# A nanobody against a chalcone isomerase domain-containing protein

The target was a chalcone isomerase domain-containing protein from Chlamydomonadales.

Target sequence: MQQQGEPYRCLGAATRSKTIVFVSVKVYSVAAYVEADKAAKELGVRQRGGFFSDDADYTTAILDGAFNKVIALRLVRDVTGEQFAEAINKSLLPRMQLAGDTASLDTFNNYFNSKSLVTGSEVVLLWNHHAGELEVLVTPPVTAPQEYGQAKPEIRISSLALCRGLFELFLGEKPVVPEARTEWIKGAKTLLESENVKRGKL

Starting nanobody, numbered sequentially along the chain: QVQLVESGGGLVQAGGSLRLSCAASGSIANAFFLGWYRQAPGKQRELVAAIFDRGKPNYADSVKGRFTLSRDNAKNTVYLQMNSLKPEDTAVYYCNVLTMLDYWGQGTQVTVSS

Folding the sequences together gives this model.
Amino acid sequence: MQQQGEPYRCLGAATRSKTIVFVSVKVYSVAAYVEADKAAKELGVRQRGGFFSDDADYTTAILDGAFNKVIALRLVRDVTGEQFAEAINKSLLPRMQLAGDTASLDTFNNYFNSKSLVTGSEVVLLWNHHAGELEVLVTPPVTAPQEYGQAKPEIRISSLALCRGLFELFLGEKPVVPEARTEWIKGAKTLLESENVKRGKL
Amino acid sequence: QVQLVESGGGLVQAGGSLRLSCAASGSIANAFFLGWYRQAPGKQRELVAAIFDRGKPNYADSVKGRFTLSRDNAKNTVYLQMNSLKPEDTAVYYCNVLTMLDYWGQGTQVTVSS
Repeated sequence: MQQQGEPYRCLGAATRSKTIVFVSVKVYSVAAYVEADKAAKELGVRQRGGFFSDDADYTTAILDGAFNKVIALRLVRDVTGEQFAEAINKSLLPRMQLAGDTASLDTFNNYFNSKSLVTGSEVVLLWNHHAGELEVLVTPPVTAPQEYGQAKPEIRISSLALCRGLFELFLGEKPVVPEARTEWIKGAKTLLESENVKRGKL
Repeated sequence: QVQLVESGGGLVQAGGSLRLSCAASGSIANAFFLGWYRQAPGKQRELVAAIFDRGKPNYADSVKGRFTLSRDNAKNTVYLQMNSLKPEDTAVYYCNVLTMLDYWGQGTQVTVSS
């Protein structure tokens, strides 16, 4: 999904799978997006400041960076919104309790409890950095791509703890989809290399 | 959070029957794996019967023709009908459901006496 007025760069995508007996079952694909120009400049500043000693520093830059970021999940199986919310709640409840902000998690869960996430549905989580807000949109499967470009968030939740907690599920040290995190680090390095080339021309 | 509660276990003589139930506290609709495992003392947990996605039930060779797996989505319940029970069927039986998360029951004891 694109935020109007700002181009977003896809950092990469991967599929979450679970192996049962002798079968690998796909659950969803997940992609990360960042505001391209702002993220490229922030990565450049961090590189020049010496902040990239290992790959984890790139995910720290994405999490802490002063730019908007998006996690988009496309379901490859039917899932109820309740099932989705329960998975998130299990992971985040202790963190939200420590932050004293279980109300934000309840708002998030209540939104999803009313949703049906059929195959092809997309869950879009946008972290608005400046506002400290999570914007949430669930799009049904559609045949007209322009519906994504016209979509607006269905809820906004003011909670830095929820934003950071959700994004750390995918970008943190114990990522839910390790292959996705690996791809996003590669994407961040590519974005930085493009910025270095532009800077070298000046 | 989905909780799974097994019931229907107990003591039965060889040749007898039991019906295990696994009641889920939340929706199991669209689960892509529903199954029963068992674990005898000192042995590894083994798959007994499963519905994979929306396919037909599959069974371990040791139980084919004797056990029948079924589901009732309206009641959020999975069943295991066990007929012609043998002493080697003695184990703790666990219900397993996979959706976005992997859920396990606490287990129900089945003891088949000679």

Every structure, outcome and statement about binding here comes from computational prediction, not measurement.

## Round 1

The edit F to I at position 32, in CDR1, was inferior by the score. Neither version could be placed reliably on the target, so no contact explained the difference. The starting design remained the current lead.

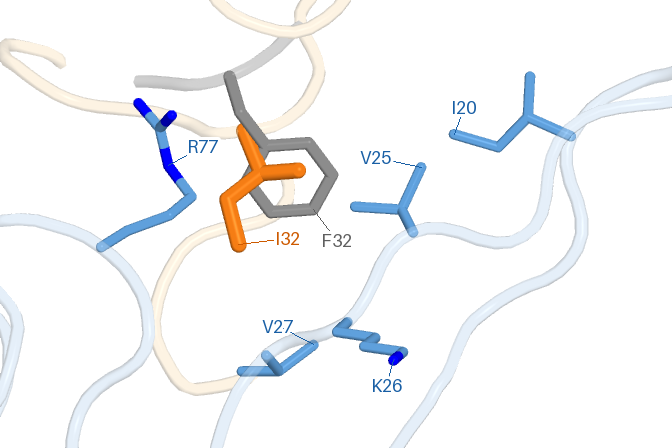
F to I at position 32 near target V25, V27 and R77, with the old side chain gray, the new one orange and target residues blue. The close-ups each come from a single predicted structure, whose polar contacts are dashed; the text follows the consensus of the predictions, so the two can differ.

## Round 2

L to Y at position 98, in CDR3, proved superior by the score and became the current lead. A credible pose emerged, with binder Y98 lying against target K18, I20 and V27. The broad ring probably suited this mix of aliphatic side chains and lysine stem.

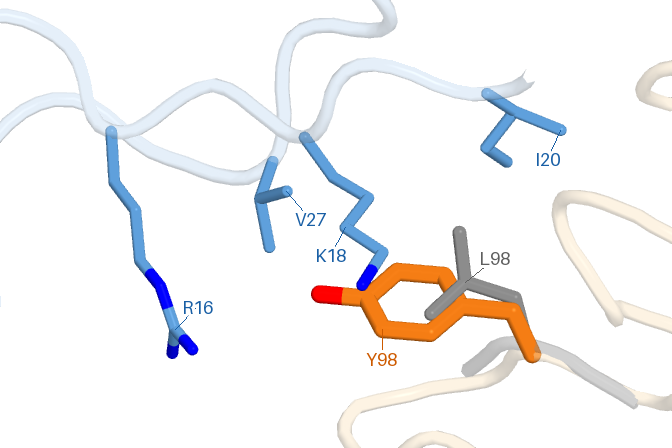
L to Y at position 98, with target R16, K18, I20 and V27.

## Round 3

Two CDR3 edits, T to I at position 99 and L to A at position 101, gave a superior design, and both were kept. Binder I99 rested on target Q83, as threonine had. A101 retained target A87 but lost K90, which now hydrogen-bonded to the backbone of binder D102. A smaller residue at 101 may have let the loop settle against the helix, although the edits were not tested separately.

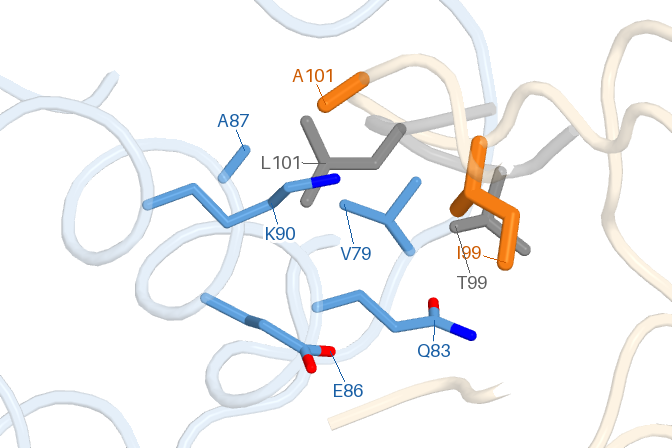
T to I at position 99 and L to A at 101, with target Q83, A87 and K90.

## Round 4

F to R at position 33 in CDR1, with D to G at 53 and R to F at 54 in CDR2, was far inferior by the score and was discarded. No dependable pose remained. In the current lead, binder F33 touched target I20, and D53 formed a salt bridge with target R77. Losing these plausibly outweighed any relief from removing binder R54, whose positive charge lay near R77.

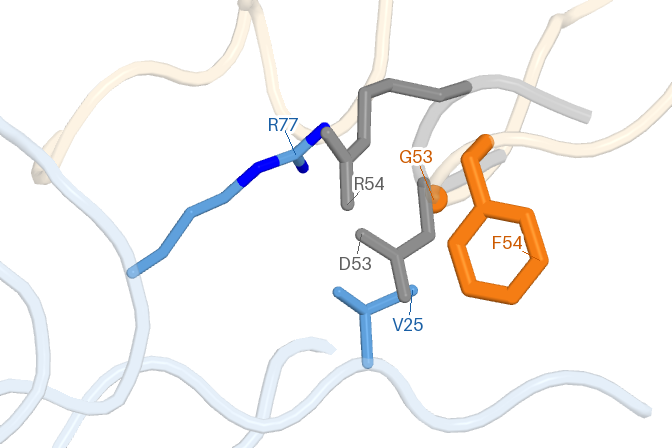
D to G at position 53 and R to F at 54, laid onto the earlier design's pose beside target V25 and R77.

## Round 5

F to I at position 32, F to S at 33 and F to I at 52 together produced a superior design, the new current lead. Binder I32 kept target V25, V27 and R77, and S33 kept I20. In CDR2, I52 held target I20 and V23 but released V25.

The backbone of binder M100 gained a hydrogen bond to target R16, and A101 reached target K90. Binder D102 lost its backbone bond to K90, while R54 no longer crowded target R77. Shedding bulky rings perhaps allowed a better fit against the target's strands. The same edit at 32 had been inferior alone in round 1, so its value may have depended on context.

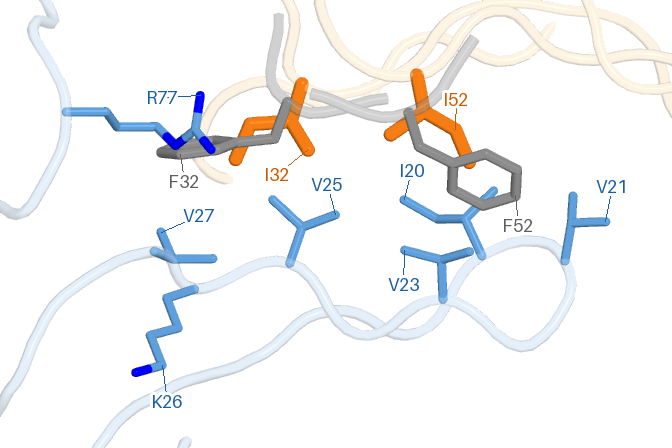
F to I at positions 32 and 52, with target I20, V23, V25, V27 and R77.

## Round 6

The score rated I to Y at position 32 with A to W at 101 inferior, and neither was kept. Binder Y32 added contact with target K26 and a hydrogen bond to the V27 backbone, while W101 still met target A87 and K90. Elsewhere, binder A31 bonded to target R77, but R54 again approached that like charge. The backbone bonds from binder V2 to target E86 and from M100 to target R16 disappeared. The large rings seemed to gain local contact by disturbing the wider interface.

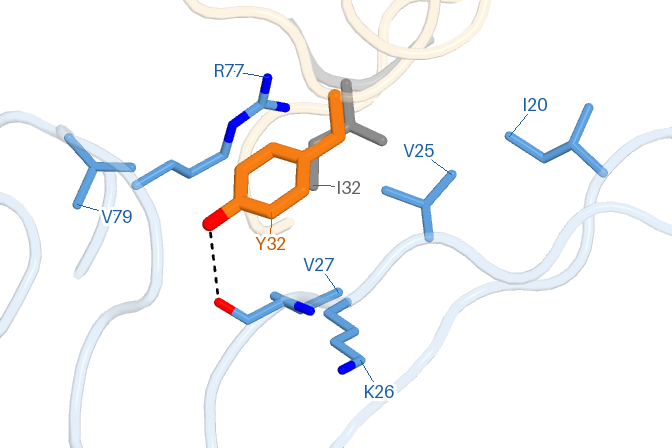
I to Y at position 32, with target V25, K26, V27 and R77.

## Round 7

N to L at position 30 and D to G at 102 also yielded an inferior design, leaving the current lead in place. In CDR1, binder L30 exchanged a hydrogen bond to target Q83 for nonpolar contact with V79. In CDR3, G102 gave up the salt bridge to target K18 and only grazed K90. The new packing apparently could not replace well-matched polar pairs.

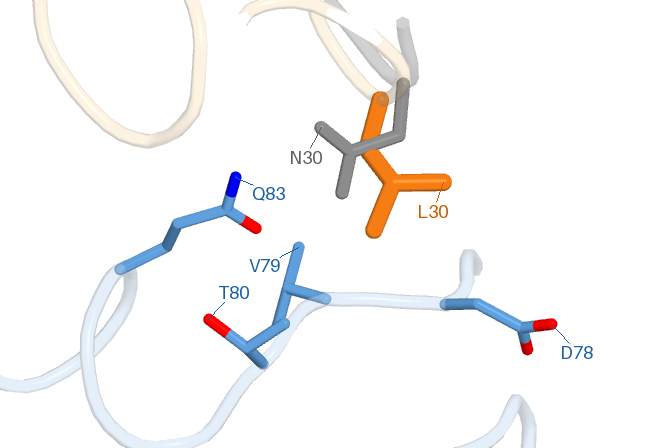
N to L at position 30, with target D78, V79 and Q83.

## Round 8

With M to Q at position 100 and Y to P at 103, the design was far inferior by the score and was dropped. Its pose became uncertain. Binder M100 had nestled among target V27, Y28, V79 and F84, a hydrophobic site likely to disfavor a polar amide. Y103 had covered target E86 and K90, and proline both removed its ring and restricted the backbone. Either edit could have been responsible.

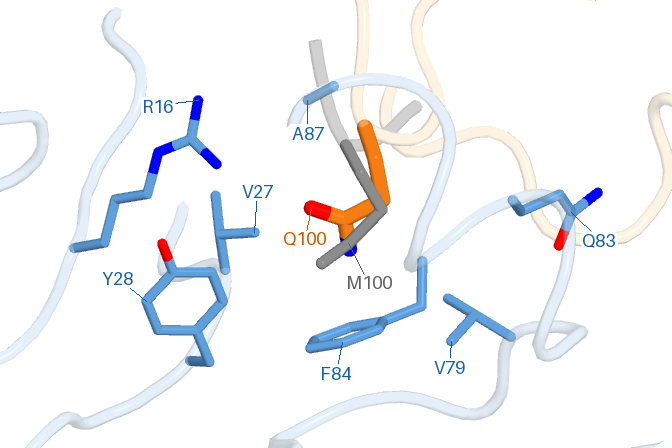
M to Q at position 100, with target V27, Y28, V79 and F84.

## Round 9

A to S at position 50, I to E at 52 and Y to L at 98 were jointly inferior and were set aside. Binder S50, like alanine, scarcely reached target I20. E52 put a carboxylate against target I20 and V25, probably a poor match for such nonpolar neighbors. L98 touched target K18 and V27 but reversed the gain of round 2. Binder N96 acquired a hydrogen bond to K18, while S33, M100 and A101 each lost some packing.

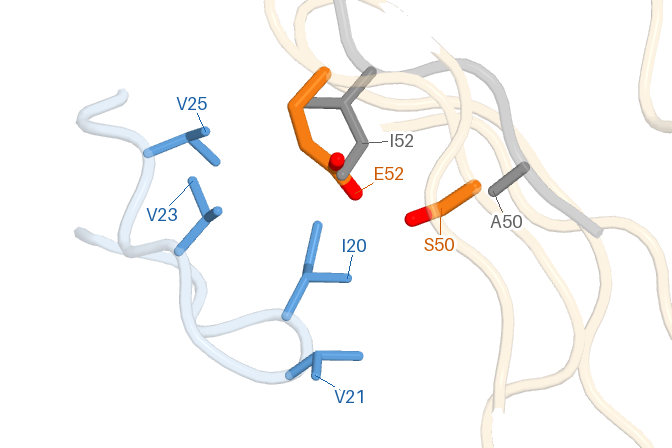
A to S at position 50 and I to E at 52, with target I20, V23 and V25.

## Round 10

S to Y at position 33, D to Q at 53 and Y to R at 103 made an inferior variant, so the current lead stood. Binder Y33 added target K18 to its contact with I20. Q53 lay on target V25, without the salt bridge to R77. R103 paired with target E86 but also came near the positive K90, which may have offset that attraction.

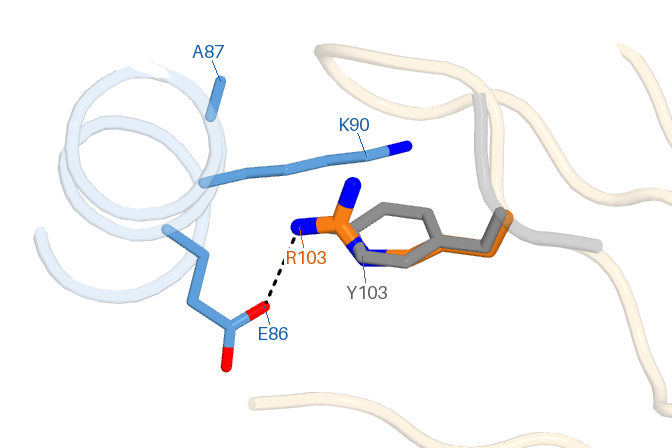
Y to R at position 103, with target E86, A87 and K90.

## Round 11

A to T at position 101, made alone, was superior by the score and was carried forward. Binder T101 touched target A87 and K90, as alanine had. The gains lay on either side: binder M100 reached target Q83, and D102 recovered its backbone bond to K90. A compact, branched side chain may have seated the loop better on the helix.

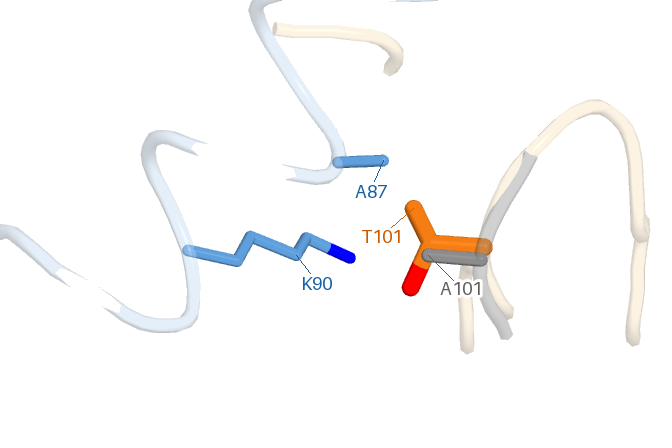
A to T at position 101, with target A87 and K90.

## Round 12

Pairing I to Y at position 32 with I to S at 99 gave a far inferior result, and both were rejected. Binder Y32 touched target V27 and R77 but left V25, and S99 only brushed target Q83. Binder N30 lost its hydrogen bonds to Q83 and the target D78 backbone, and S33 lost target I20. The altered side chains may have unseated CDR1.

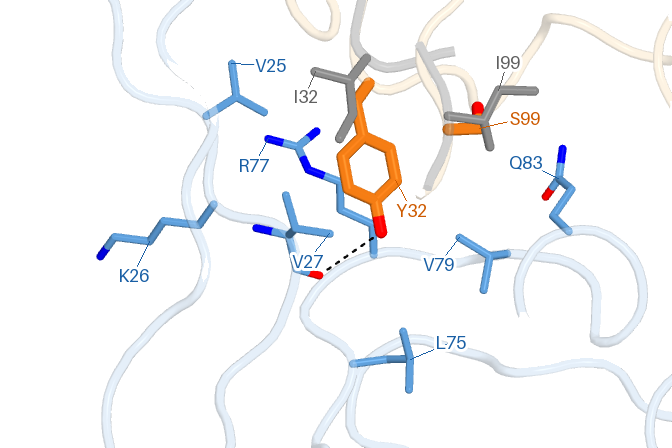
I to Y at position 32 and I to S at 99, with target V25, V27, R77 and Q83.

## Round 13

I to T at position 99 and T to L at 101 restored the starting residues and were inferior to the current lead, which stayed. Binder T99 still met target Q83, and L101 added target E86 to A87 and K90. However, binder N30 lost the same bonds as in round 12. Both variants lacked I99, hinting that isoleucine helped support the arrangement around Q83.

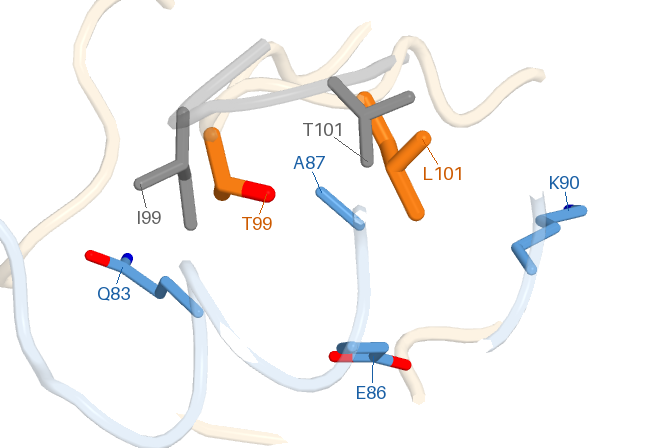
I to T at position 99 and T to L at 101, with target Q83, E86, A87 and K90.

## Round 14

N to K at position 58, in CDR2, left the score essentially level and was not adopted. Binder N58 had skimmed target V21, and K58 skimmed V23 instead. This peripheral position appeared to contribute little.

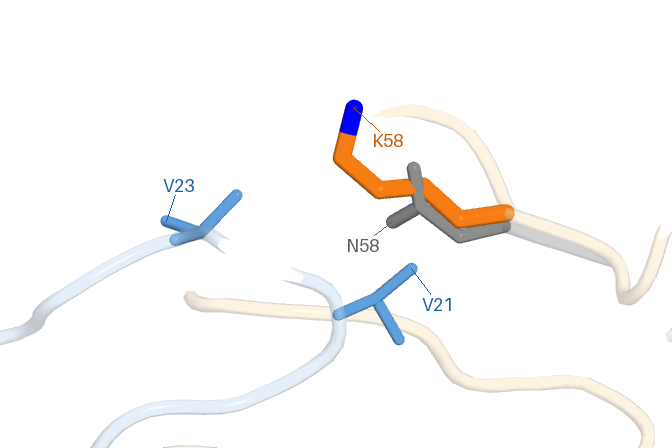
N to K at position 58, with target V21 and V23.

## Round 15

S to L at position 27 and D to K at 53 came out about equal to the current lead, which was retained. The backbone of binder L27 bonded to target Q83. K53 lay against target V25, forfeiting the salt bridge to R77, but the backbones of binder N30 and I99 gained bonds to that arginine. These may have compensated, suggesting that the salt bridge was replaceable.

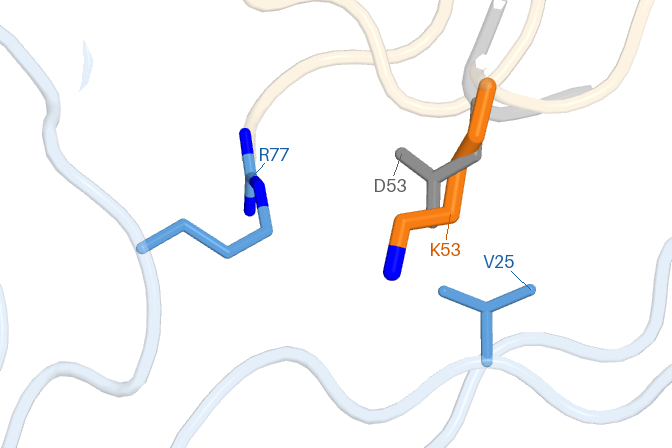
D to K at position 53, with target V25 and R77.

## Round 16

R to G at position 54, K to G at 56 and P to T at 57 were superior by the score, and all were kept. None of these CDR2 positions contacted the target consistently, before or after, so direct contacts did not explain the result. The backbone of binder N30 gained a hydrogen bond to target R77. Reduced positive charge or a more flexible loop might have helped.

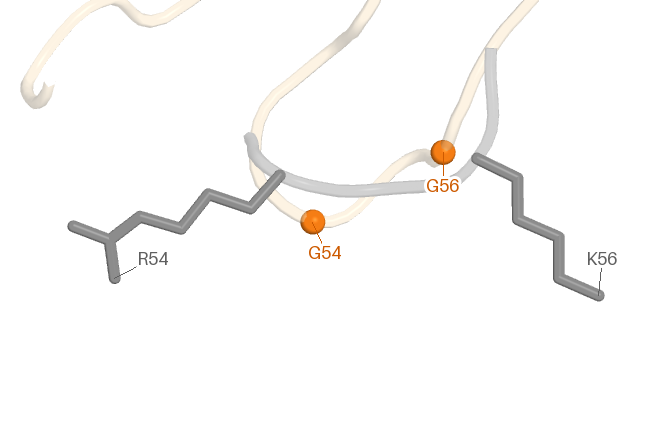
R to G at position 54 and K to G at 56, with the old binder laid onto the new pose and no target residue near enough to draw.

## The resulting design

The round 16 design was the best overall, far superior to the start by the score and with a confidently predicted interface.

Final sequence: QVQLVESGGGLVQAGGSLRLSCAASGSIANAISLGWYRQAPGKQRELVAAIIDGGGTNYADSVKGRFTLSRDNAKNTVYLQMNSLKPEDTAVYYCNVYIMTDYWGQGTQVTVSS

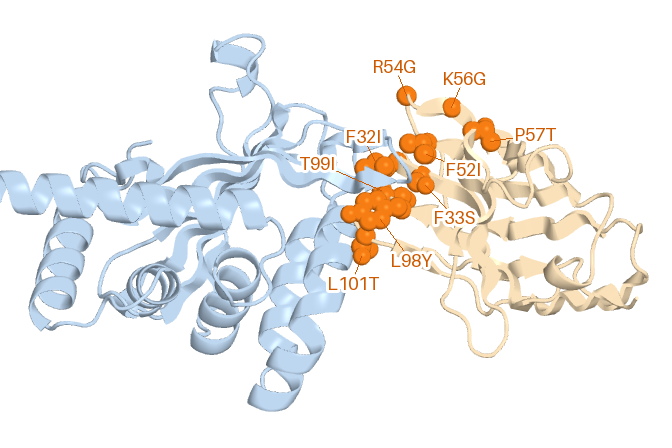
The final complex, with the target pale blue, the binder pale orange and side chains that differ from the start as orange spheres.

## What the target wants from a binder

The predictions favored an interface centered on CDR3. Binder M100 supplied a hydrophobic side chain for target V27, Y28, L75, V79 and F84. Around it, aromatic Y98 lay on target K18 and hydrogen-bonded to R16, aliphatic I99 covered Q83, and compact T101 met A87 and K90. Acidic D102 paired with target K18, and Y103 hydrogen-bonded to E86.

In the other loops, the models favored a hydrogen-bonding N30 facing target R77, D78 and Q83. They preferred isoleucines at binder 32 and 52, with a small S33, against the nonpolar strand residues I20, V23 and V25 of the target. Binder D53 complemented target R77 but seemed dispensable.

The predictions argued against tyrosine at binder 32, bulk at 101, small polar residues at 99, glutamine at 100, charge at 52 and proline at 103. These cautions came from combined edits and remain tentative. Throughout, an added contact counted for little when the surrounding hydrogen bonds were lost.